# Editing a minibinder against a Hyphomicrobiales helix-turn-helix regulator

The surface covered by the binder was a largely helical patch on a helix-turn-helix transcriptional regulator from Hyphomicrobiales, with nonpolar side chains in the middle and charged ones around the rim. The binder was a 79-residue minibinder. All structures and effects on binding were predicted by computation, and none was measured.

Target sequence: MGKFKTSRGPEKIANLSLRERECLLWVARGKSSWGIGVILGISENTVNFHIKNVMRKLEVTSRTVAAMKAVEFGIIEL

Starting binder: SEEEEKASEKLIKAGGIYVKDVAEDLDPDQKEGVKEAIKLLEEKGKGDSKHAKKFRKLAKQLRKVLKKIEELEEELEEQ

The two are predicted to dock like this:
């Protein structure tokens, strides 16, 4: 677990929705799912749903790793 | 490469923002995320490039933050 797979092509380059990007930006700022929900005006469960989708798309098992890898690969920008 | 250089610089900048924000919050709910960030930064810090040194410095700063969070948790448990 923890092996990060990257590749070229559409399947391997994550296309994050607007909400997924918003949630991930706040994960990169260290915020909890509850805190992100307060900031964005959505439920904690909805935040968790978006973060799980991001983790699936980026093929990682940690939300913090997802956020940092997304910054590293230029998927999001702080 | 140039692309790898830019990626490392972006991650270093993001790591600095993360350190600042969690150090200001000192929120126990951030503890697991801080531990995960430390592991990632220490992995990037392996080797002897100048980027490796910056990653190790960030990881060290986060370990200080983690220690502060754990001290606050311990004080609360003593009440």
């Amino acid at each position: 677990m923890g092996k990060f797979k990257t590749s070229r092509g559409p399947e391997k380059i994550a296309n994050l929705s607007l909400r997924e990007r918003e949630c991930l930006l706040w994960v990169a700022r260290g915020k909890s799912s509850w805190g992100i929900g307060v900031i964005l005006g959505i439920s904690e469960n909805t935040v968790n749903f978006h973060i799980k989708n991001v983790m699936r798309k980026l093929e990682v098992t940690s939300r913090t790793v997802a956020a940092m890898k997304a910054v590293e690969f230029g998927i999001i920008e702080l | 490469s140039e692309e790898e250089e830019k990626a490392s610089e972006k991650l270093i900048k993001a790591g600095g923002i993360y350190v600042k924000d969690v150090a200001e919050d000192l929120d126990p709910d951030q503890k697991e995320g801080v531990k995960e960030a430390i592991k990632l930064l220490e992995e990037k810090g392996k080797g002897d490039s100048k980027h490796a040194k910056k990653f190790r410095k960030l990881a060290k700063q986060l370990r200080k933050v983690l220690k502060k969070i754990e001290e606050l948790e311990e004080e609360l448990e003593e009440q």

The middle of the patch held the target's V65, M68 and V71, with L78 at the chain end. Around them lay R29, the G30–K31–S32 loop, the stretch from S62 to T64, and E72. The binder's first helix met this surface through A7, L11, A14, I17, Y18, D21 and D25, and its second through Q30, E36, L40 and K44. Each mutant was made from the working design, the best sequence up to that point, and compared with it.

## A14V

The A14V mutant was predicted to be a far weaker binder than the working design. A14, on the first helix, had rested against target V71. Valine reached target M68 and L78 as well, but binder I17 lost target R29 and L78, and binder Y18 lost target G30. The branched side chain probably wedged the helix away from the surface, so the edit was dropped.

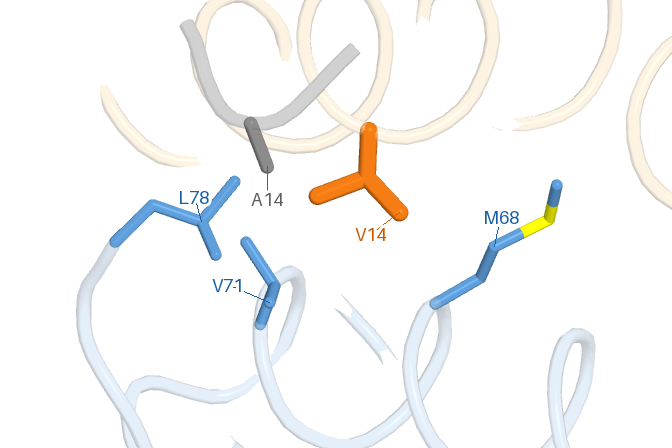
A14V beside target M68, V71 and L78, with the old side chain in gray, the new one in orange and the target's residues in blue. These views use one predicted model apiece and draw its polar contacts as dashes; a bond that most other predictions lack is treated as absent in the text.

## L11T

When L11T was introduced, the modelled complex was far weaker. L11, also on the first helix, had lain against target M68. The mutant could not be placed reliably, so its contacts were unknown. Threonine is shorter, more polar and less suited to a helix, and plausibly left the methionine poorly covered. Leucine stayed.

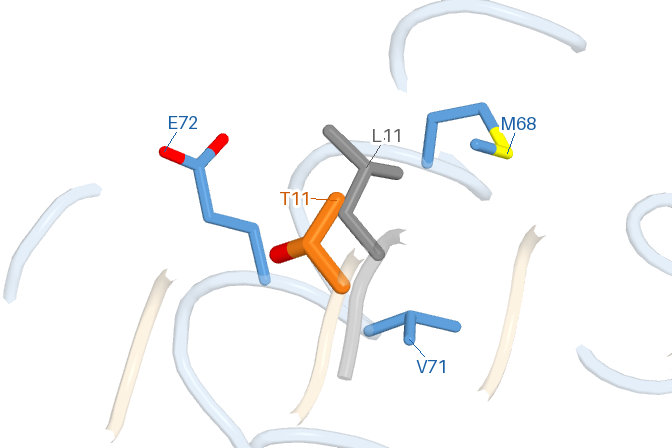
L11T with target M68, V71 and E72.

## L40N

Carrying L40N, the binder was severely impaired in predicted binding. From the second helix, L40 had covered target V65 and M68. No dependable binding arrangement emerged with asparagine. A short polar amide would be a poor partner for these nonpolar side chains, which may explain the loss, and the edit was set aside.

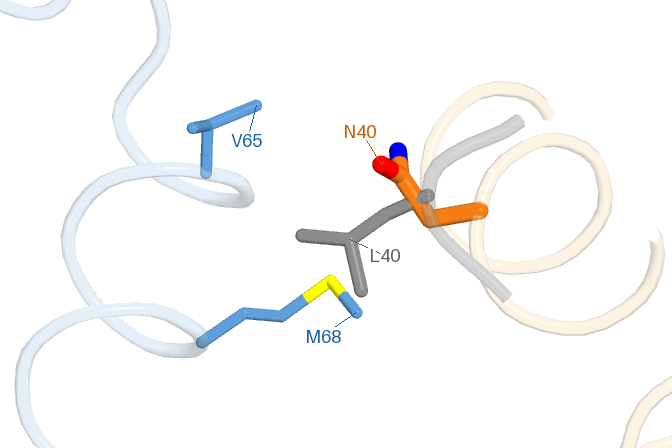
L40N with target V65 and M68.

## I17D

I17D was a large loss for predicted binding. I17, on the first helix, had touched both R29 and L78 of the target, and the mutant's position on the target was uncertain. Although aspartate can pair with arginine, this site seemed to need a nonpolar surface against the leucine and the arginine's carbon stem. Isoleucine was retained.

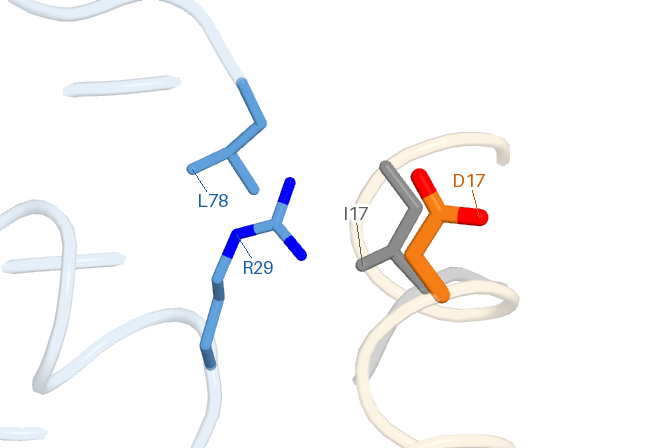
I17D with target R29 and L78.

## Y18V

The Y18V mutant was expected to bind far more weakly than the working design. The ring of Y18 had extended from the first helix to target R29, G30 and M68. The valine mutant gave no trustworthy complex. A broad ring can lie over the backbone exposed at a glycine, and valine was probably too short to do so. The edit was not kept.

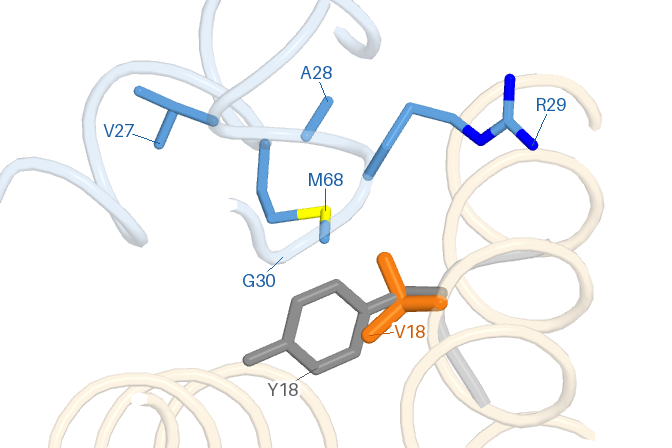
Y18V laid onto the earlier design's pose, with target V27, A28, R29, G30 and M68.

## Q30L

With Q30L in place, the predicted complex was tighter. Q30, on the second helix, had formed a hydrogen bond to the backbone of target G30. Leucine gave up that bond and settled against the same glycine. A hydrogen bond near water may contribute little, so a well-fitting nonpolar contact was plausibly worth more. Q30L became part of the working design.

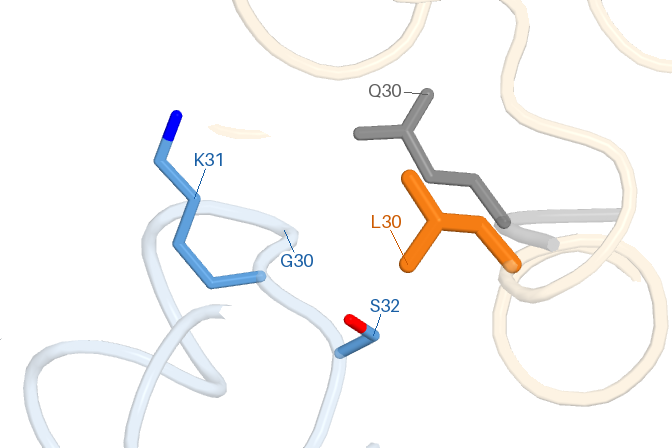
Q30L with target G30, K31 and S32.

## L40Y

Carrying L40Y, the binder was improved in computed binding. In the working design, L40 only grazed target V65 and M68. Tyrosine made fuller contact with both, reached target K69 and formed a hydrogen bond to target E72. Binder A37 also gained contact with target M68, while binder D25 lost its salt bridge to target K31.

Unlike asparagine, tyrosine could apparently cover the nonpolar middle while carrying its polar group out to the charged rim. L40Y was carried forward alongside Q30L.

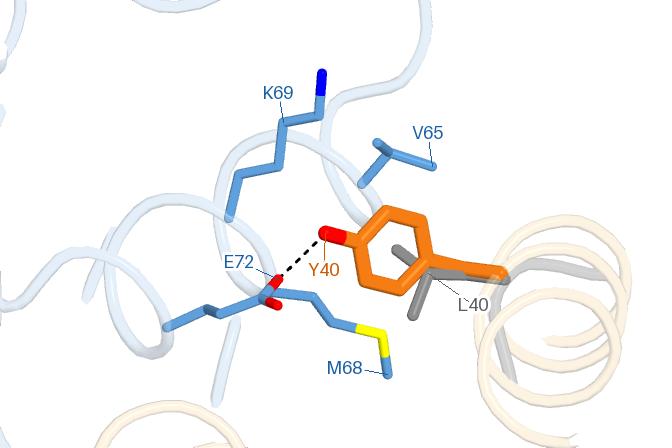
L40Y with target V65, M68, K69 and E72.

## G33K

G33K was a loss for predicted binding. G33, on the second helix, had only brushed target T64. Lysine formed a hydrogen bond to the backbone of target G30, and the interface rearranged. Binder K13, V22 and E24 gained contacts with target L78, G30 and K31, respectively, while binder Y18, L30 and E36 lost theirs with target T64, G30 and S62. A long, positive side chain may have fitted poorly near the target's K31 and R63. The edit was discarded.

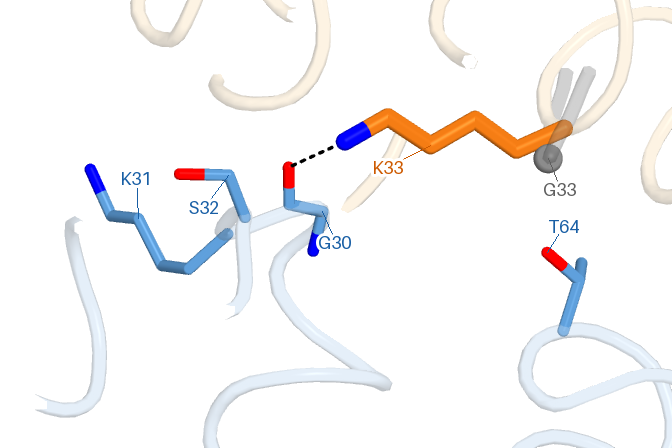
G33K with target G30, K31, S32 and T64.

## A37S

The A37S mutant was a weaker binder than the working design in the prediction. Alanine and serine both touched target M68 from the second helix, so the contacts did not explain the difference. A hydroxyl against methionine, or serine's lower preference for helices, could have been responsible. Alanine stayed.

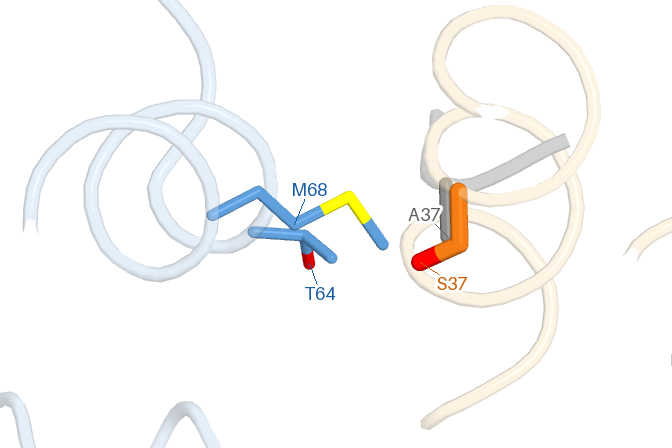
A37S with target T64 and M68.

## A14V revisited

When A14V was introduced into the design bearing Q30L and L40Y, the modelled complex was far weaker. Valine kept alanine's contact with target V71 and added target L78, but binder I17 again lost L78. The same result in both backgrounds suggested that this position had little room to spare, and A14 was retained.

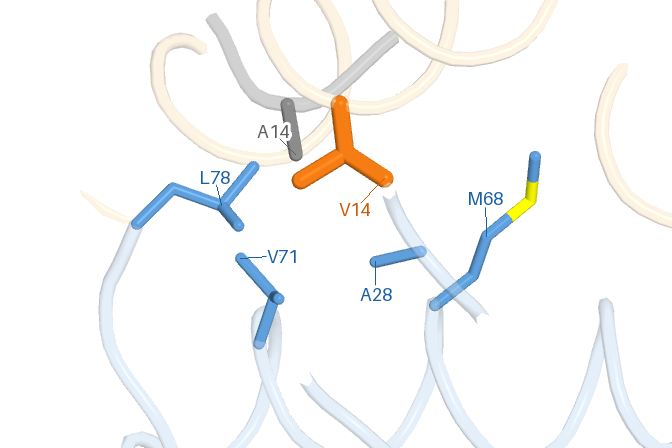
A14V with target A28, M68, V71 and L78.

## K10V

Carrying K10V, the binder was heavily impaired in predicted binding. K10, on the first helix, had made only glancing contact with target V71 and G74, yet the mutant could not be positioned with confidence. Such light contacts did not account for so large a loss. Valine may have unsettled the helix or removed a useful long, positive side chain. The edit was dropped.

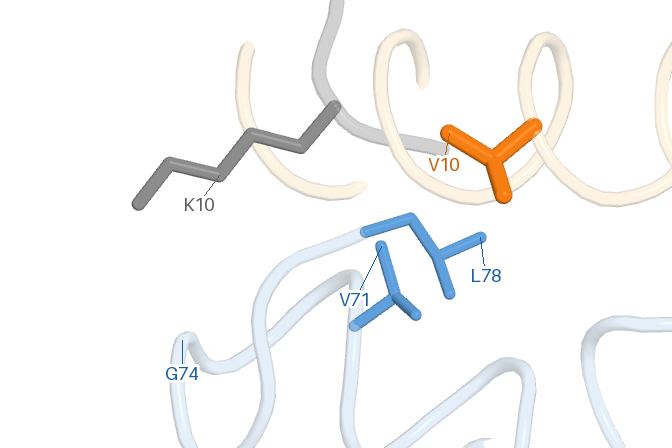
K10V laid onto the earlier design's pose, with target V71, G74 and L78.

## A7I

A7I was a predicted loss for binding. Like alanine, isoleucine sat against target E72 from early in the first helix. Binder L11, V22 and G33 gained contacts with target V71, G30 and T64, respectively, but binder A37 lost target M68 and binder Y40 lost target K69. The extra bulk seemed to disturb the seating of the second helix, and alanine was kept.

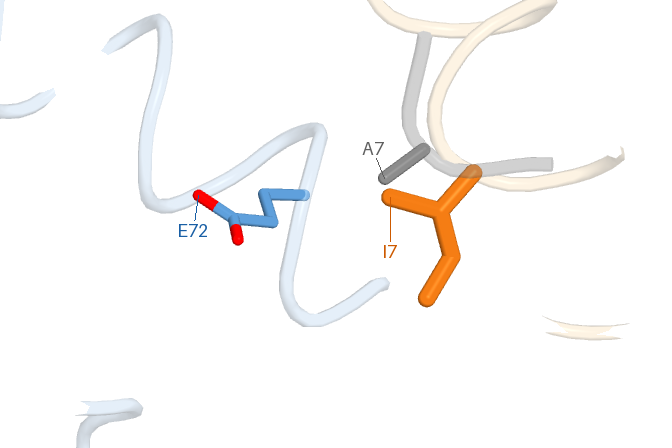
A7I with target E72.

## G33D

The G33D mutant was predicted to be a stronger binder than the working design. Where glycine had scarcely met target T64, aspartate lay against target R63 and formed a salt bridge with it. The new residue also made hydrogen bonds to T64 through its side chain and backbone. Elsewhere, binder D25 regained its salt bridge to target K31, and binder E36 took up contact with T64 as binder Y18 lost it.

Taken with the lysine result, this suggested that the site favored a short, negative side chain complementing the arginine. G33D joined the working design.

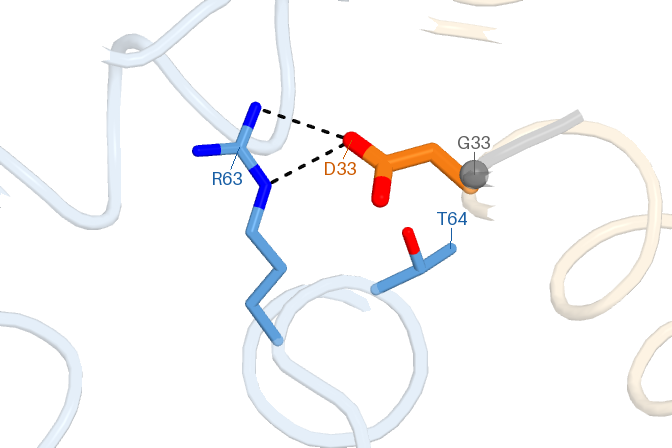
G33D with target R63 and T64.

## L30F

On introducing L30F, the computed complex was far weaker. L30 had by then nestled along target G30, K31 and S32, whereas phenylalanine touched only G30. The binder shifted, separating its A14 from target L78 and breaking both the I17 contact and the D21 salt bridge with target R29. The rigid ring was probably too large for a site that leucine fitted, so leucine remained.

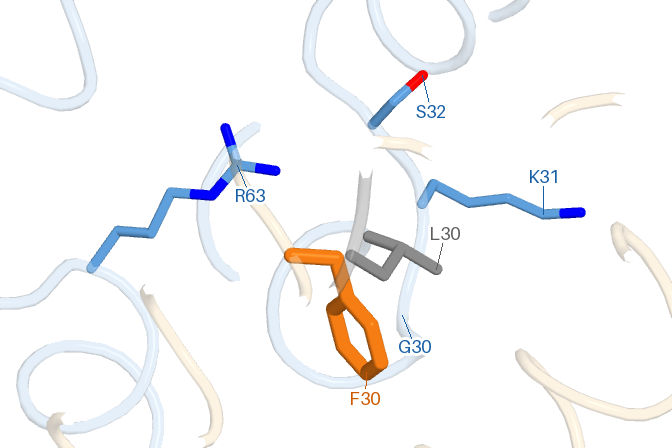
L30F with target G30, K31, S32 and R63.

## Y18F

Carrying Y18F, the binder was essentially unchanged in predicted binding. Phenylalanine lay over target G30 as tyrosine had. Binder V22 gained contact with G30, while binder D21 fitted less closely against target R29 and binder D33 lost its backbone hydrogen bond to target T64. Set beside Y18V, this implied that the ring mattered and the hydroxyl was dispensable. The working design kept tyrosine.

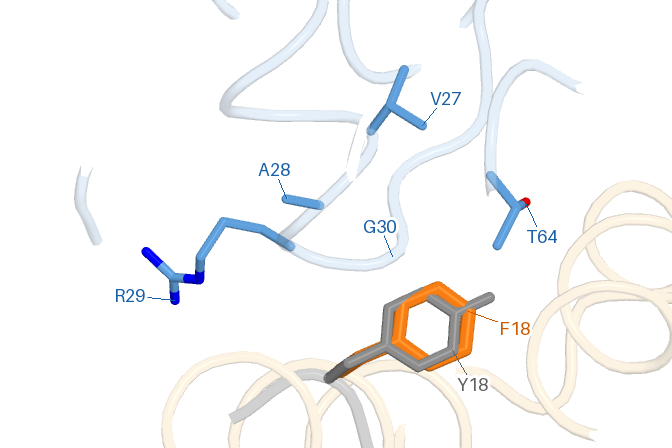
Y18F with target V27, A28, R29, G30 and T64.

## E3A

E3A was about neutral for predicted binding. Neither glutamate nor alanine made a lasting contact with the target from the start of the first helix, consistent with a position outside the interface. The edit was not adopted.

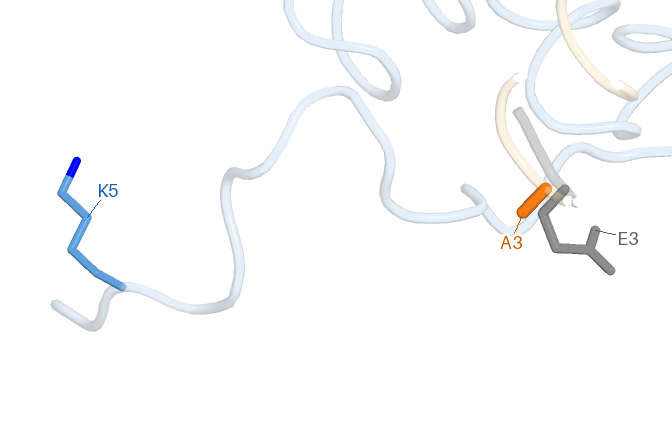
E3A with target K5.

## K10R

The K10R mutant was expected to bind about as well as the working design. In place of lysine's light contacts, arginine formed hydrogen bonds to the backbone of target V71 and E72 and rested against target G74. Binder D33 lost its backbone hydrogen bond to target T64, which may have offset these additions. Either long, positive side chain appeared acceptable where valine had not been, and lysine stayed.

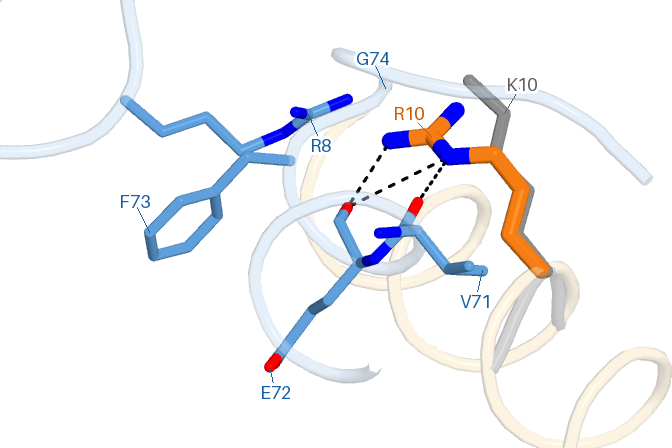
K10R with target R8, V71, E72, F73 and G74.

## The final design and the target's preferences

The best design carried Q30L, G33D and L40Y, all on the second helix. It was predicted to bind far better than the starting binder, with a confidently modelled interface.

Final binder: SEEEEKASEKLIKAGGIYVKDVAEDLDPDLKEDVKEAIKYLEEKGKGDSKHAKKFRKLAKQLRKVLKKIEELEEELEEQ

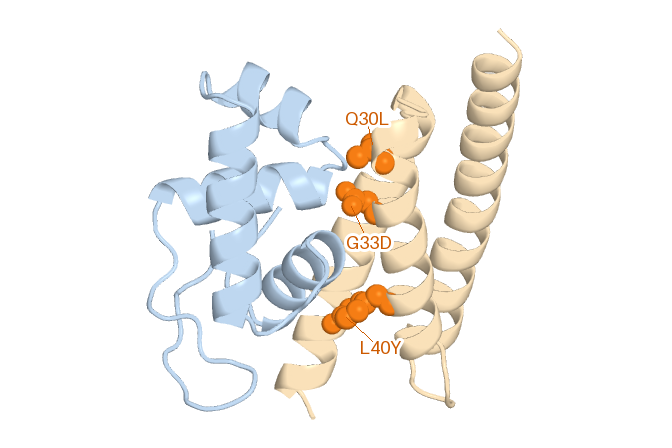
The whole final complex, with the target in pale blue, the binder in pale orange and the side chains that differ from the start as orange spheres.

The predictions favored nonpolar cover for the middle of the patch: binder L11 and A37 against target M68, I17 against target R29 and L78, and an aromatic ring at binder position 18 over target G30. Tyrosine at binder position 40 linked the nonpolar middle to target E72. At the rim, they favored leucine at binder position 30 along the target's G30–S32 loop, aspartate at 33 beside target R63 and T64, and lysine or arginine at 10. Binder D21, D25 and K44 formed salt bridges with target R29, K31 and E72, though these positions were never edited.

The predictions disfavored added bulk at binder A7 and A14, a phenylalanine at 30, a positive lysine at 33, valine at 10 or 18, and small polar side chains at 11, 17, 37 or 40. Larger side chains were favored only where they complemented the target and left the rest of the binder well seated.